# Fitting a nanobody to a DUF1320 protein

The target, a DUF1320 domain-containing protein from Flavobacteriaceae: MAINFQFITKDDLETRVFEQFIDESEQEDIEATEAIEKQAIALVKSKLRKRFDVGIIFSDAPYEGRDLIIWAITGIVTYRLVRRNAARKVPSDFVKEYDEVKEWLNAVRDGKENPELPLPEEVEQKLVNWGNSTNQDLYNY

The starting binder, a nanobody: QVQLQESGGGLVQAGGSLRLSCAASGSISSMGPMGWYRQAPGKQREFVAISGIILEFYAGSVKGRFTISRDNAKNTVYLQMNSLEPEDTAVYYCNVFRSSQFYWGQGTQVTVSA

Backbone model:
Amino acid sequence: MAINFQFITKDDLETRVFEQFIDESEQEDIEATEAIEKQAIALVKSKLRKRFDVGIIFSDAPYEGRDLIIWAITGIVTYRLVRRNAARKVPSDFVKEYDEVKEWLNAVRDGKENPELPLPEEVEQKLVNWGNSTNQDLYNY
Amino acid sequence: QVQLQESGGGLVQAGGSLRLSCAASGSISSMGPMGWYRQAPGKQREFVAISGIILEFYAGSVKGRFTISRDNAKNTVYLQMNSLEPEDTAVYYCNVFRSSQFYWGQGTQVTVSA
């Protein structure tokens, strides 16, 4: 077991799919798999960082929407793994799941979807001040 | 635009089983991820299971006991709950991602007596 994921786990990939992929993979493919996750994490961060605390999102901390981030990363990783290692055919369901992940990420970036993800400290502080204090202090610039 | 109808909740004794269903109206085509969440009284809503098109994830507390499945032809997701414990008592909500947003159902009560 040489694969060292930064965020997802082996269990997130389902054992059967992961075992079959590993059985067909060489050691260079293991390094490529780790790079694919890193790239998926960077992609998701780029979609989320304007609105959310991506540091907390990709930490071990629990939060309500964490399952959606795992779904997004795993959807990207599984598609790219199958595409890279399959001879010619990527099953359509992998493509569809990848497309749904992209649609969701774009909707979140564009403000059309508002998942319950960790907010940046600055936004959290404004929400607290607005609820219990004079908001005009927030605009003293 | 998408409506969700949960069913299958009820009262069951510990060790028993229930099967929840959530039917999405809104026609055809592939649905995005569909999931189950639950909320016990006085607690925050928590994740139970999610089914993408090919991927499934479970909360650690239910893994091995609960099985999510979906019937894309019926736009329906199921949650088979086995070996139920009193701690599983909650309102169970389904959701589905469609048209760039999640839709939520009204919830169904599951009560597990000792």
């Amino acid at each position: 077991m040489a694969i060292n994921f930064q965020f997802i786990t082996k269990d997130d990939l389902e054992t059967r799919v992961f075992e079959q992929f590993i059985d067909e993979s060489e050691q260079e493919d293991i390094e490529a798999t780790e790079a694919i996750e890193k790239q998926a994490i960077a992609l998701v961060k780029s979609k989320l960082r304007k609105r959310f605390d991506v540091g907390i999102i990709f930490s071990d901390a629990p939060y309500e929407g964490r399952d959606l981030i795992i779904w997004a990363i795993t959807g990207i990783v599984t598609y790219r793994l199958v595409r890279r290692n399959a001879a010619r055919k990527v099953p359509s369901d992998f493509v569809k799941e990848y497309d749904e992940v992209k649609e969701w990420l774009n909707a979140v970036r564009d403000g059309k979807e508002n998942p319950e993800l960790p907010l940046p400290e600055e936004v959290e502080q404004k929400l607290v001040n607005w609820g219990n204090s004079t908001n005009q202090d927030l605009y003293n610039y | 635009q998408v409506q969700l109808q949960e069913s299958g909740g009820g009262l069951v004794q510990a060790g028993g089983s229930l099967r929840l269903s959530c039917a999405a109206s809104g026609s055809i085509s592939s649905m995005g991820p569909m999931g189950w969440y639950r909320q016990a009284p006085g607690k925050q809503r928590e994740f139970v299971a999610i089914s993408g098109i090919i991927l499934e994830f479970y909360a650690g507390s239910v893994k091995g006991r609960f099985t999510i499945s979906r019937d894309n032809a019926k736009n329906t997701v199921y949650l088979q709950m086995n070996s139920l414990e009193p701690e599983d008592t909650a309102v169970y909500y389904c959701n589905v991602f469609r048209s760039s947003q999640f839709y939520w159902g009204q919830g169904t009560q599951v009560t597990v007596s000792a």

The site is mostly helical, with the target's W71, F94 and W104 set among its acidic D67, D93, E97, E100 and E103. The binder's CDR2 loop meets target W71 and D93 to E97, its CDR3 covers target W104, and its framework touches target D67.

Numbering is sequential along each chain, rather than by an antibody scheme, and replacements are always in the binder. All structures and binding changes here are computed predictions, not measurements.

## The CDR3 edge and the surface around target W71

The first step, R98K, changes a CDR3 arginine that has no lasting contact with the target. Predicted binding is stronger, and K98 enters the running best. Lysine finds no steady partner either, so the contacts do not explain the gain.

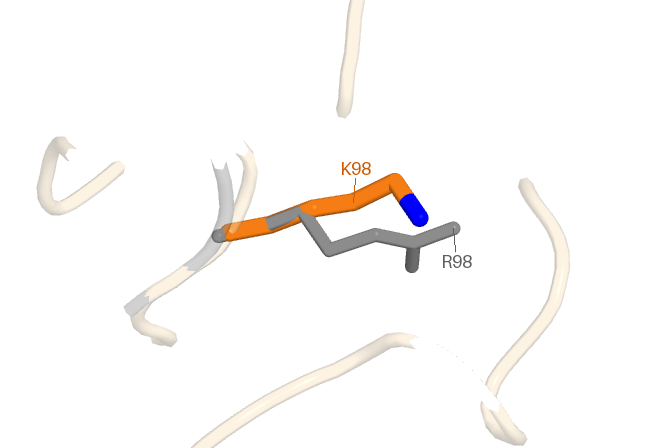
R98K, with no target residue near enough to draw; close-ups show old side chains in gray, new ones in orange and target residues in blue. These views use one predicted model apiece and draw its polar contacts as dashes; the text counts only contacts that most of the models share.

F57Q replaces a CDR2 phenylalanine lying against target D12, I70, W71 and T74. This is a predicted gain and is kept. Q57 rests on target D67 and W71, where an amide may suit the partly acidic surface better than a ring. Elsewhere, binder P33 and F47 pick up target E100 and L68 respectively, while the losses include binder K63's salt bridge to target D11.

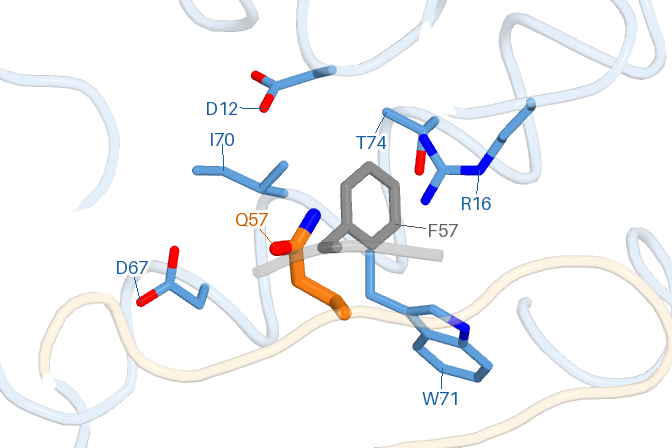
F57Q with target D12, D67, I70, W71 and T74.

L55Q/E56Y/F97K spans two loops. Binder L55 contacts target T74 and E97, binder E56 grazes target W71, and binder F97 covers target E103, W104 and A107. The variant is expected to be a far weaker binder and is dropped. It cannot be placed reliably on the target. Making two hydrophobic contact residues polar is a plausible cause, though no replacement is isolated.

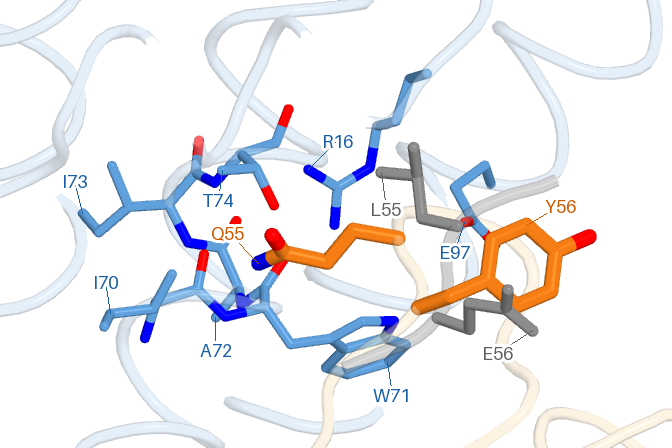
L55Q/E56Y overlaid on the earlier pose, with target W71, T74 and E97.

In G52S/I53T, the glycine only brushes target W71 and E97. The isoleucine leans on target D93, K96 and E100, with a backbone hydrogen bond to E97. The pair is expected to help, and both carry forward. S52 hydrogen-bonds to target W71 and E97, while T53 retains the D93, K96 and E97 contacts and now hydrogen-bonds to target E100. Small hydroxyl side chains probably suit these closely spaced polar groups, although neither can take sole credit.

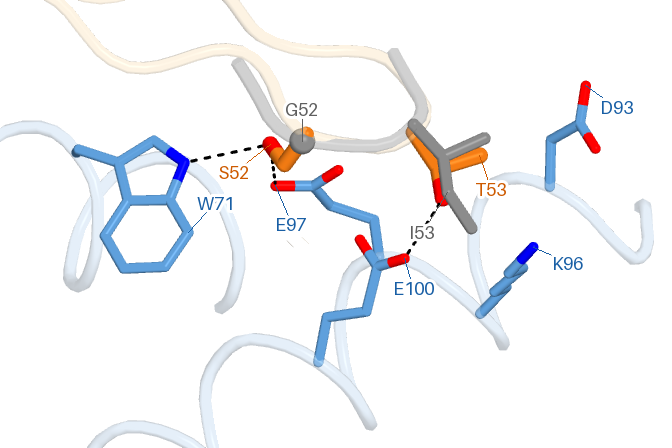
G52S/I53T with target W71, D93, K96, E97 and E100.

## CDR1, beside the interface

I28T/S30G alters two residues without steady target partners. Predicted binding is weaker, so the running best stands. The new residues also stay clear of the target, yet the binder shifts. Its M31 and Y37 gain hydrogen bonds to target K96 and D67, while its P33 and F47 lose their hold on target E100 and L68.

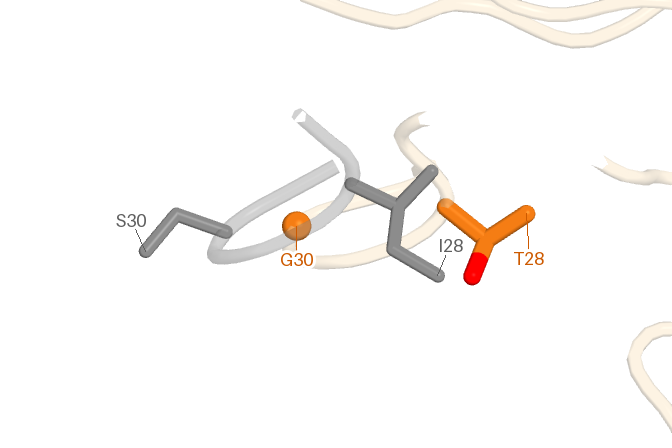
I28T/S30G, with no target residue close enough to show.

The next step makes I28T alone, at the same noncontacting position. It too is a predicted loss and is set aside. The binder shifts similarly and loses the same contacts, so S30G is not needed for the effect. Perhaps I28 supports the loop's shape from within the nanobody.

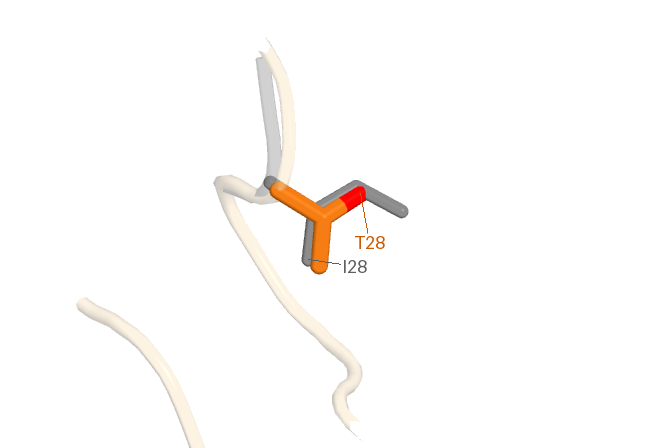
I28T, with the old binder overlaid on the new pose and no target residue in range.

## The loops along target D93 to W104

I54V/F97L/Q101T trims three side chains. Binder I54 sits against target D93, F94 and E97, binder F97 against target E103, W104 and A107, and binder Q101 just reaches target K112. The result is a better predicted binder and becomes the running best. V54 preserves its position's contacts, L97 keeps target E103 and W104, and T101 has no steady partner. Binder S99 and S100 gain backbone hydrogen bonds to target E103, suggesting that the smaller residues together let CDR3 settle.

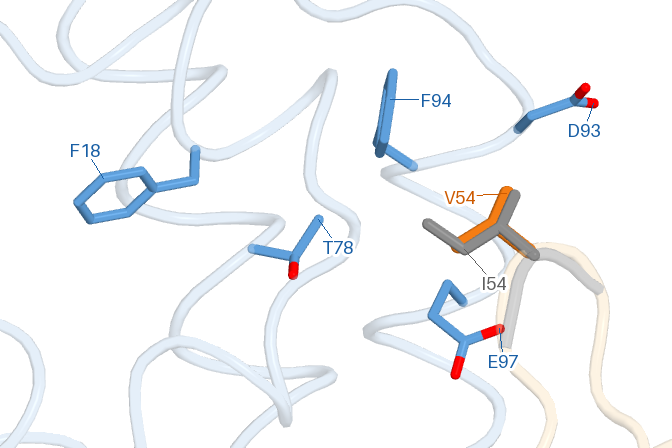
I54V with target F18, T78, D93, F94 and E97.

V54R/K98N/S99Q replaces that valine, a lysine skimming target E103, and a serine with a backbone hydrogen bond to the same glutamate. A large predicted loss follows, and none is kept. R54 forms a salt bridge with target D93 and still touches F94, but loses the backbone bond to target E97. Binder N98 and Q99 make no lasting contacts, and the pose moves. The new charge pair apparently cannot offset these disruptions.

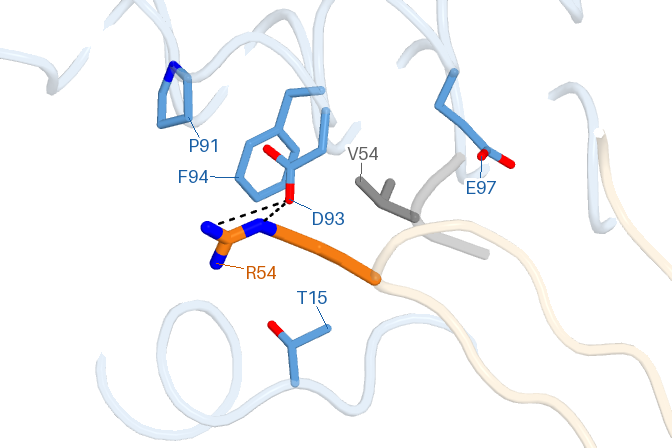
V54R with target P91, D93, F94 and E97.

T53G removes the side chain of a residue that rests on target D93 and K96 and hydrogen-bonds to target E97 and E100. Predicted binding is far weaker, so T53 stays. No dependable bound arrangement emerges. Glycine gives up both packing and a hydroxyl, and probably loosens the loop as well.

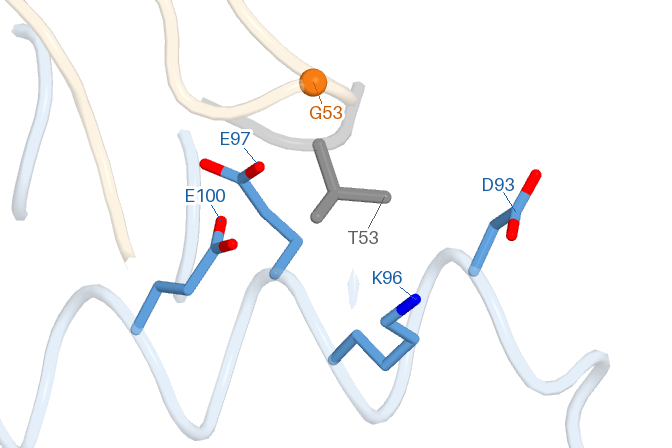
T53G overlaid on the earlier pose, with target D93, K96, E97 and E100.

P33S/T53I/L55N changes the same threonine, a CDR1 proline on target W71 and E100, and a leucine spanning target W71, T74 and E97. This is a much poorer predicted binder and is discarded. S33 hydrogen-bonds to both of proline's partners, but I53 loses the hydrogen bonds to target E100, and N55 makes only glancing contacts. Binder S52 also loses its bond to target W71. A weakened CDR2 likely outweighs what serine adds.

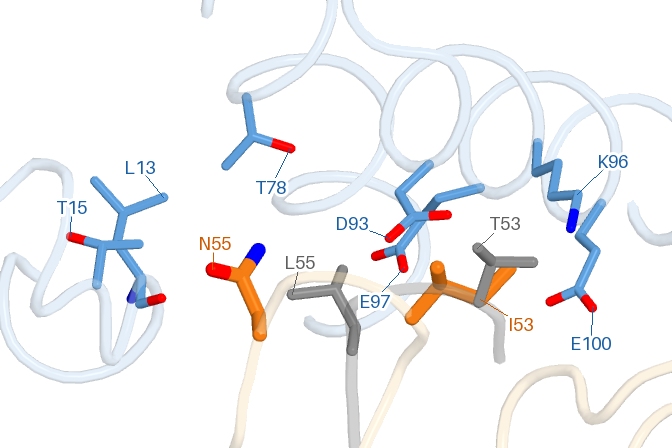
T53I/L55N with target T15, D93, K96, E97 and E100.

S52H puts histidine where serine hydrogen-bonds to target W71 and E97. It is expected to hurt greatly, and serine is retained. The variant's placement is too uncertain to read contacts from, but a ring is probably too bulky for a spot that accepts glycine and serine.

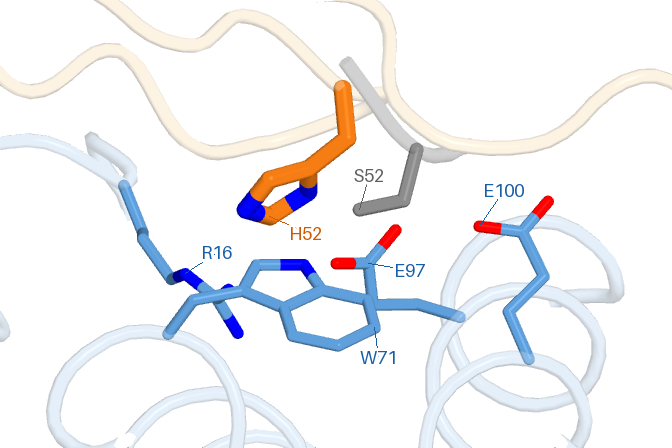
S52H with target R16, W71, E97 and E100.

S100D replaces a CDR3 serine with a backbone hydrogen bond to target E103. Predicted binding is essentially unchanged, and the running best keeps serine. D100 loses that bond and lightly touches target A107 and K112, which suggests that this particular bond is dispensable.

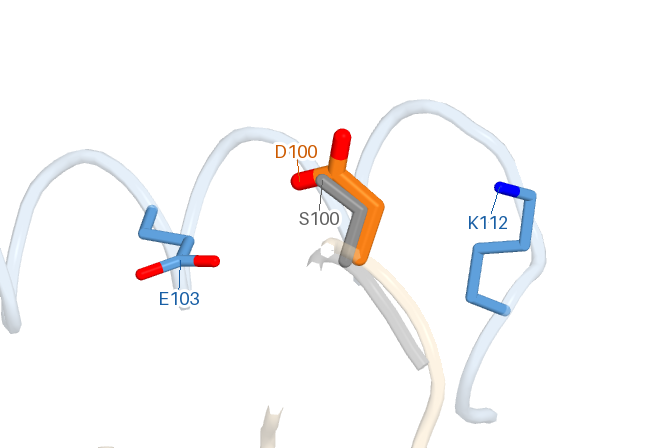
S100D with target E103 and K112.

## CDR2 and its neighbors

L55N/L97V changes two leucines, the first on target W71, T74 and E97, the second on target E103 and W104. The predicted loss is large, and both leucines stay. No trustworthy complex is modelled. Every polar replacement at binder position 55 has accompanied a large predicted loss, hinting at a need for hydrophobic packing, though each came with other changes.

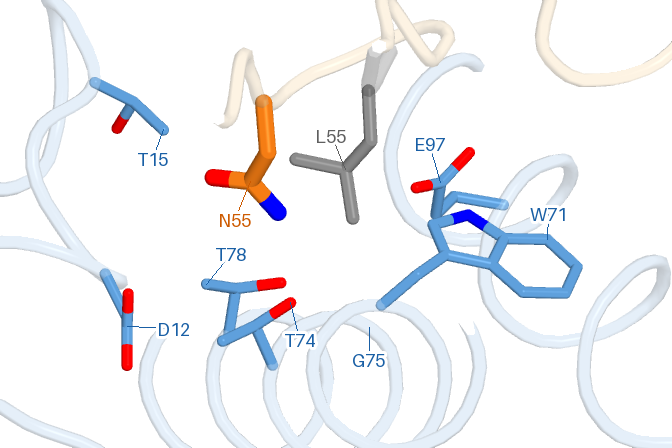
L55N with target W71, T74, G75 and E97.

P33Y/V54S replaces the proline against target W71 and E100 and the valine against target D93, F94 and E97. The variant is expected to be a much weaker binder and is not adopted. Its position on the target is unresolved. Tyrosine may crowd target W71, serine may cover target F94 poorly, or both.

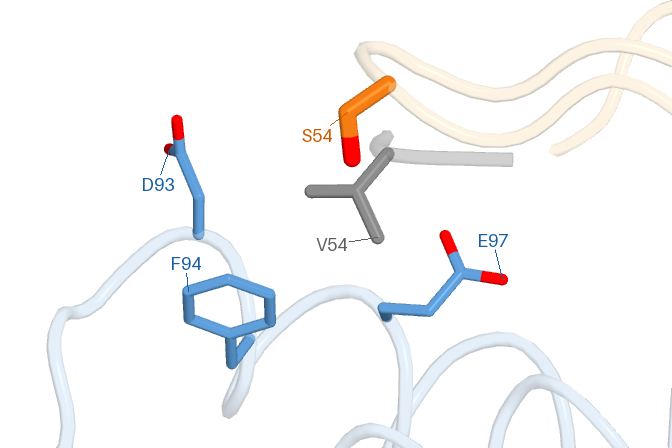
V54S overlaid on the earlier pose, with target D93, F94 and E97.

T53L/Y58G/A59D changes the threonine bonded to target E97 and E100, plus two residues that graze target D67. Predicted binding is much weaker, leaving the running best intact. There is no reliable pose to inspect. Possible causes include the missing hydroxyl, a more flexible backbone and a new negative charge near target D67.

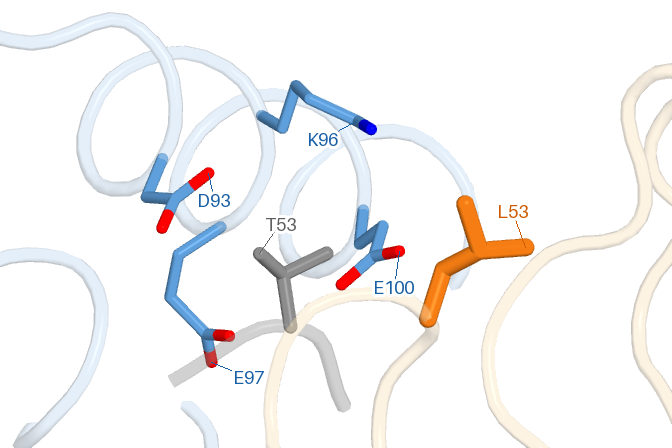
T53L overlaid on the earlier pose, with target D93, K96, E97 and E100.

T53K/Y58T again replaces that hydrogen-bonding threonine and the tyrosine at the edge of target D67. It is a far poorer predicted binder and is rejected. The variant finds no convincing placement despite the acids available to lysine. Fit may matter more than charge here, although Y58T could also be responsible.

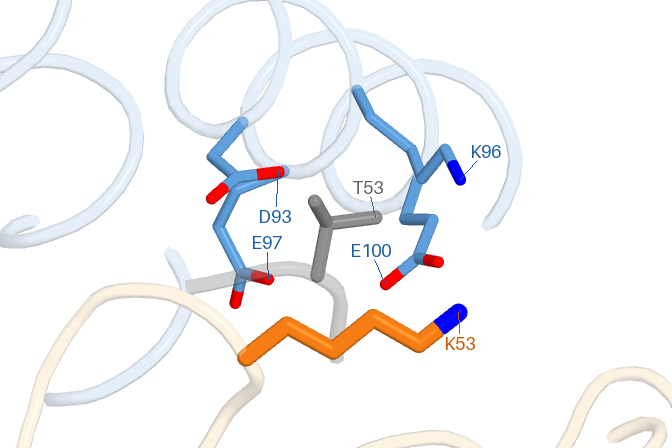
T53K with target D93, K96, E97 and E100.

## The whole interface

The best design overall carries G52S/I53T/I54V/F57Q/F97L/R98K/Q101T. Its interface is modelled with confidence, and it is expected to be a far stronger binder than the starting nanobody.

Its sequence: QVQLQESGGGLVQAGGSLRLSCAASGSISSMGPMGWYRQAPGKQREFVAISSTVLEQYAGSVKGRFTISRDNAKNTVYLQMNSLEPEDTAVYYCNVLKSSTFYWGQGTQVTVSA

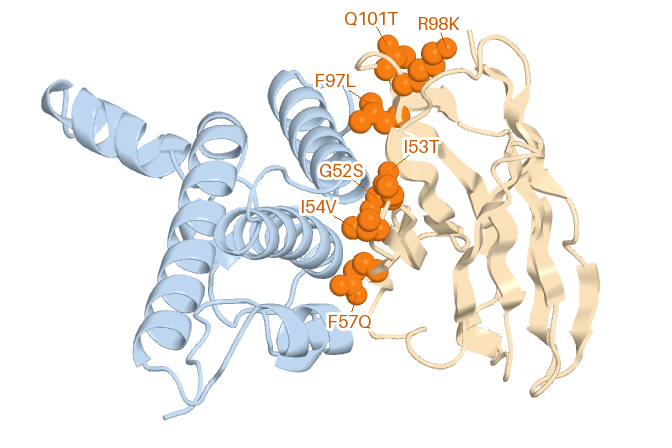
The final complex, with the target pale blue, the binder pale orange and side chains that differ from the start as orange spheres.

The predictions favor a compact CDR2 fitted against target W71 and D93 to E100. Binder S52 and T53 offer small hydroxyl side chains to target W71, E97 and E100, and they have the clearest support, since a single replacement at either brings a large predicted loss. Beside them, combined replacements point to aliphatic residues at binder positions 54 and 55, while glutamine is preferred to phenylalanine at 57.

Around this core, the favored design keeps binder P33 on target W71, binder F47 on target D67 and L68, and the hydrophobic binder residues L97 and F102 on target W104. Binder I28 and K98 are favored despite little or no direct contact.

The predictions argue against bulk at binder position 52, glycine at 53 and threonine at 28. Less directly, they discourage long side chains at 53 and polar or charged ones at 54, 55 and 97. Although the site is acidic, every variant adding a lysine or arginine at a contact position is a far poorer predicted binder, so close packing and well-placed hydrogen bonds look more promising than added positive charge.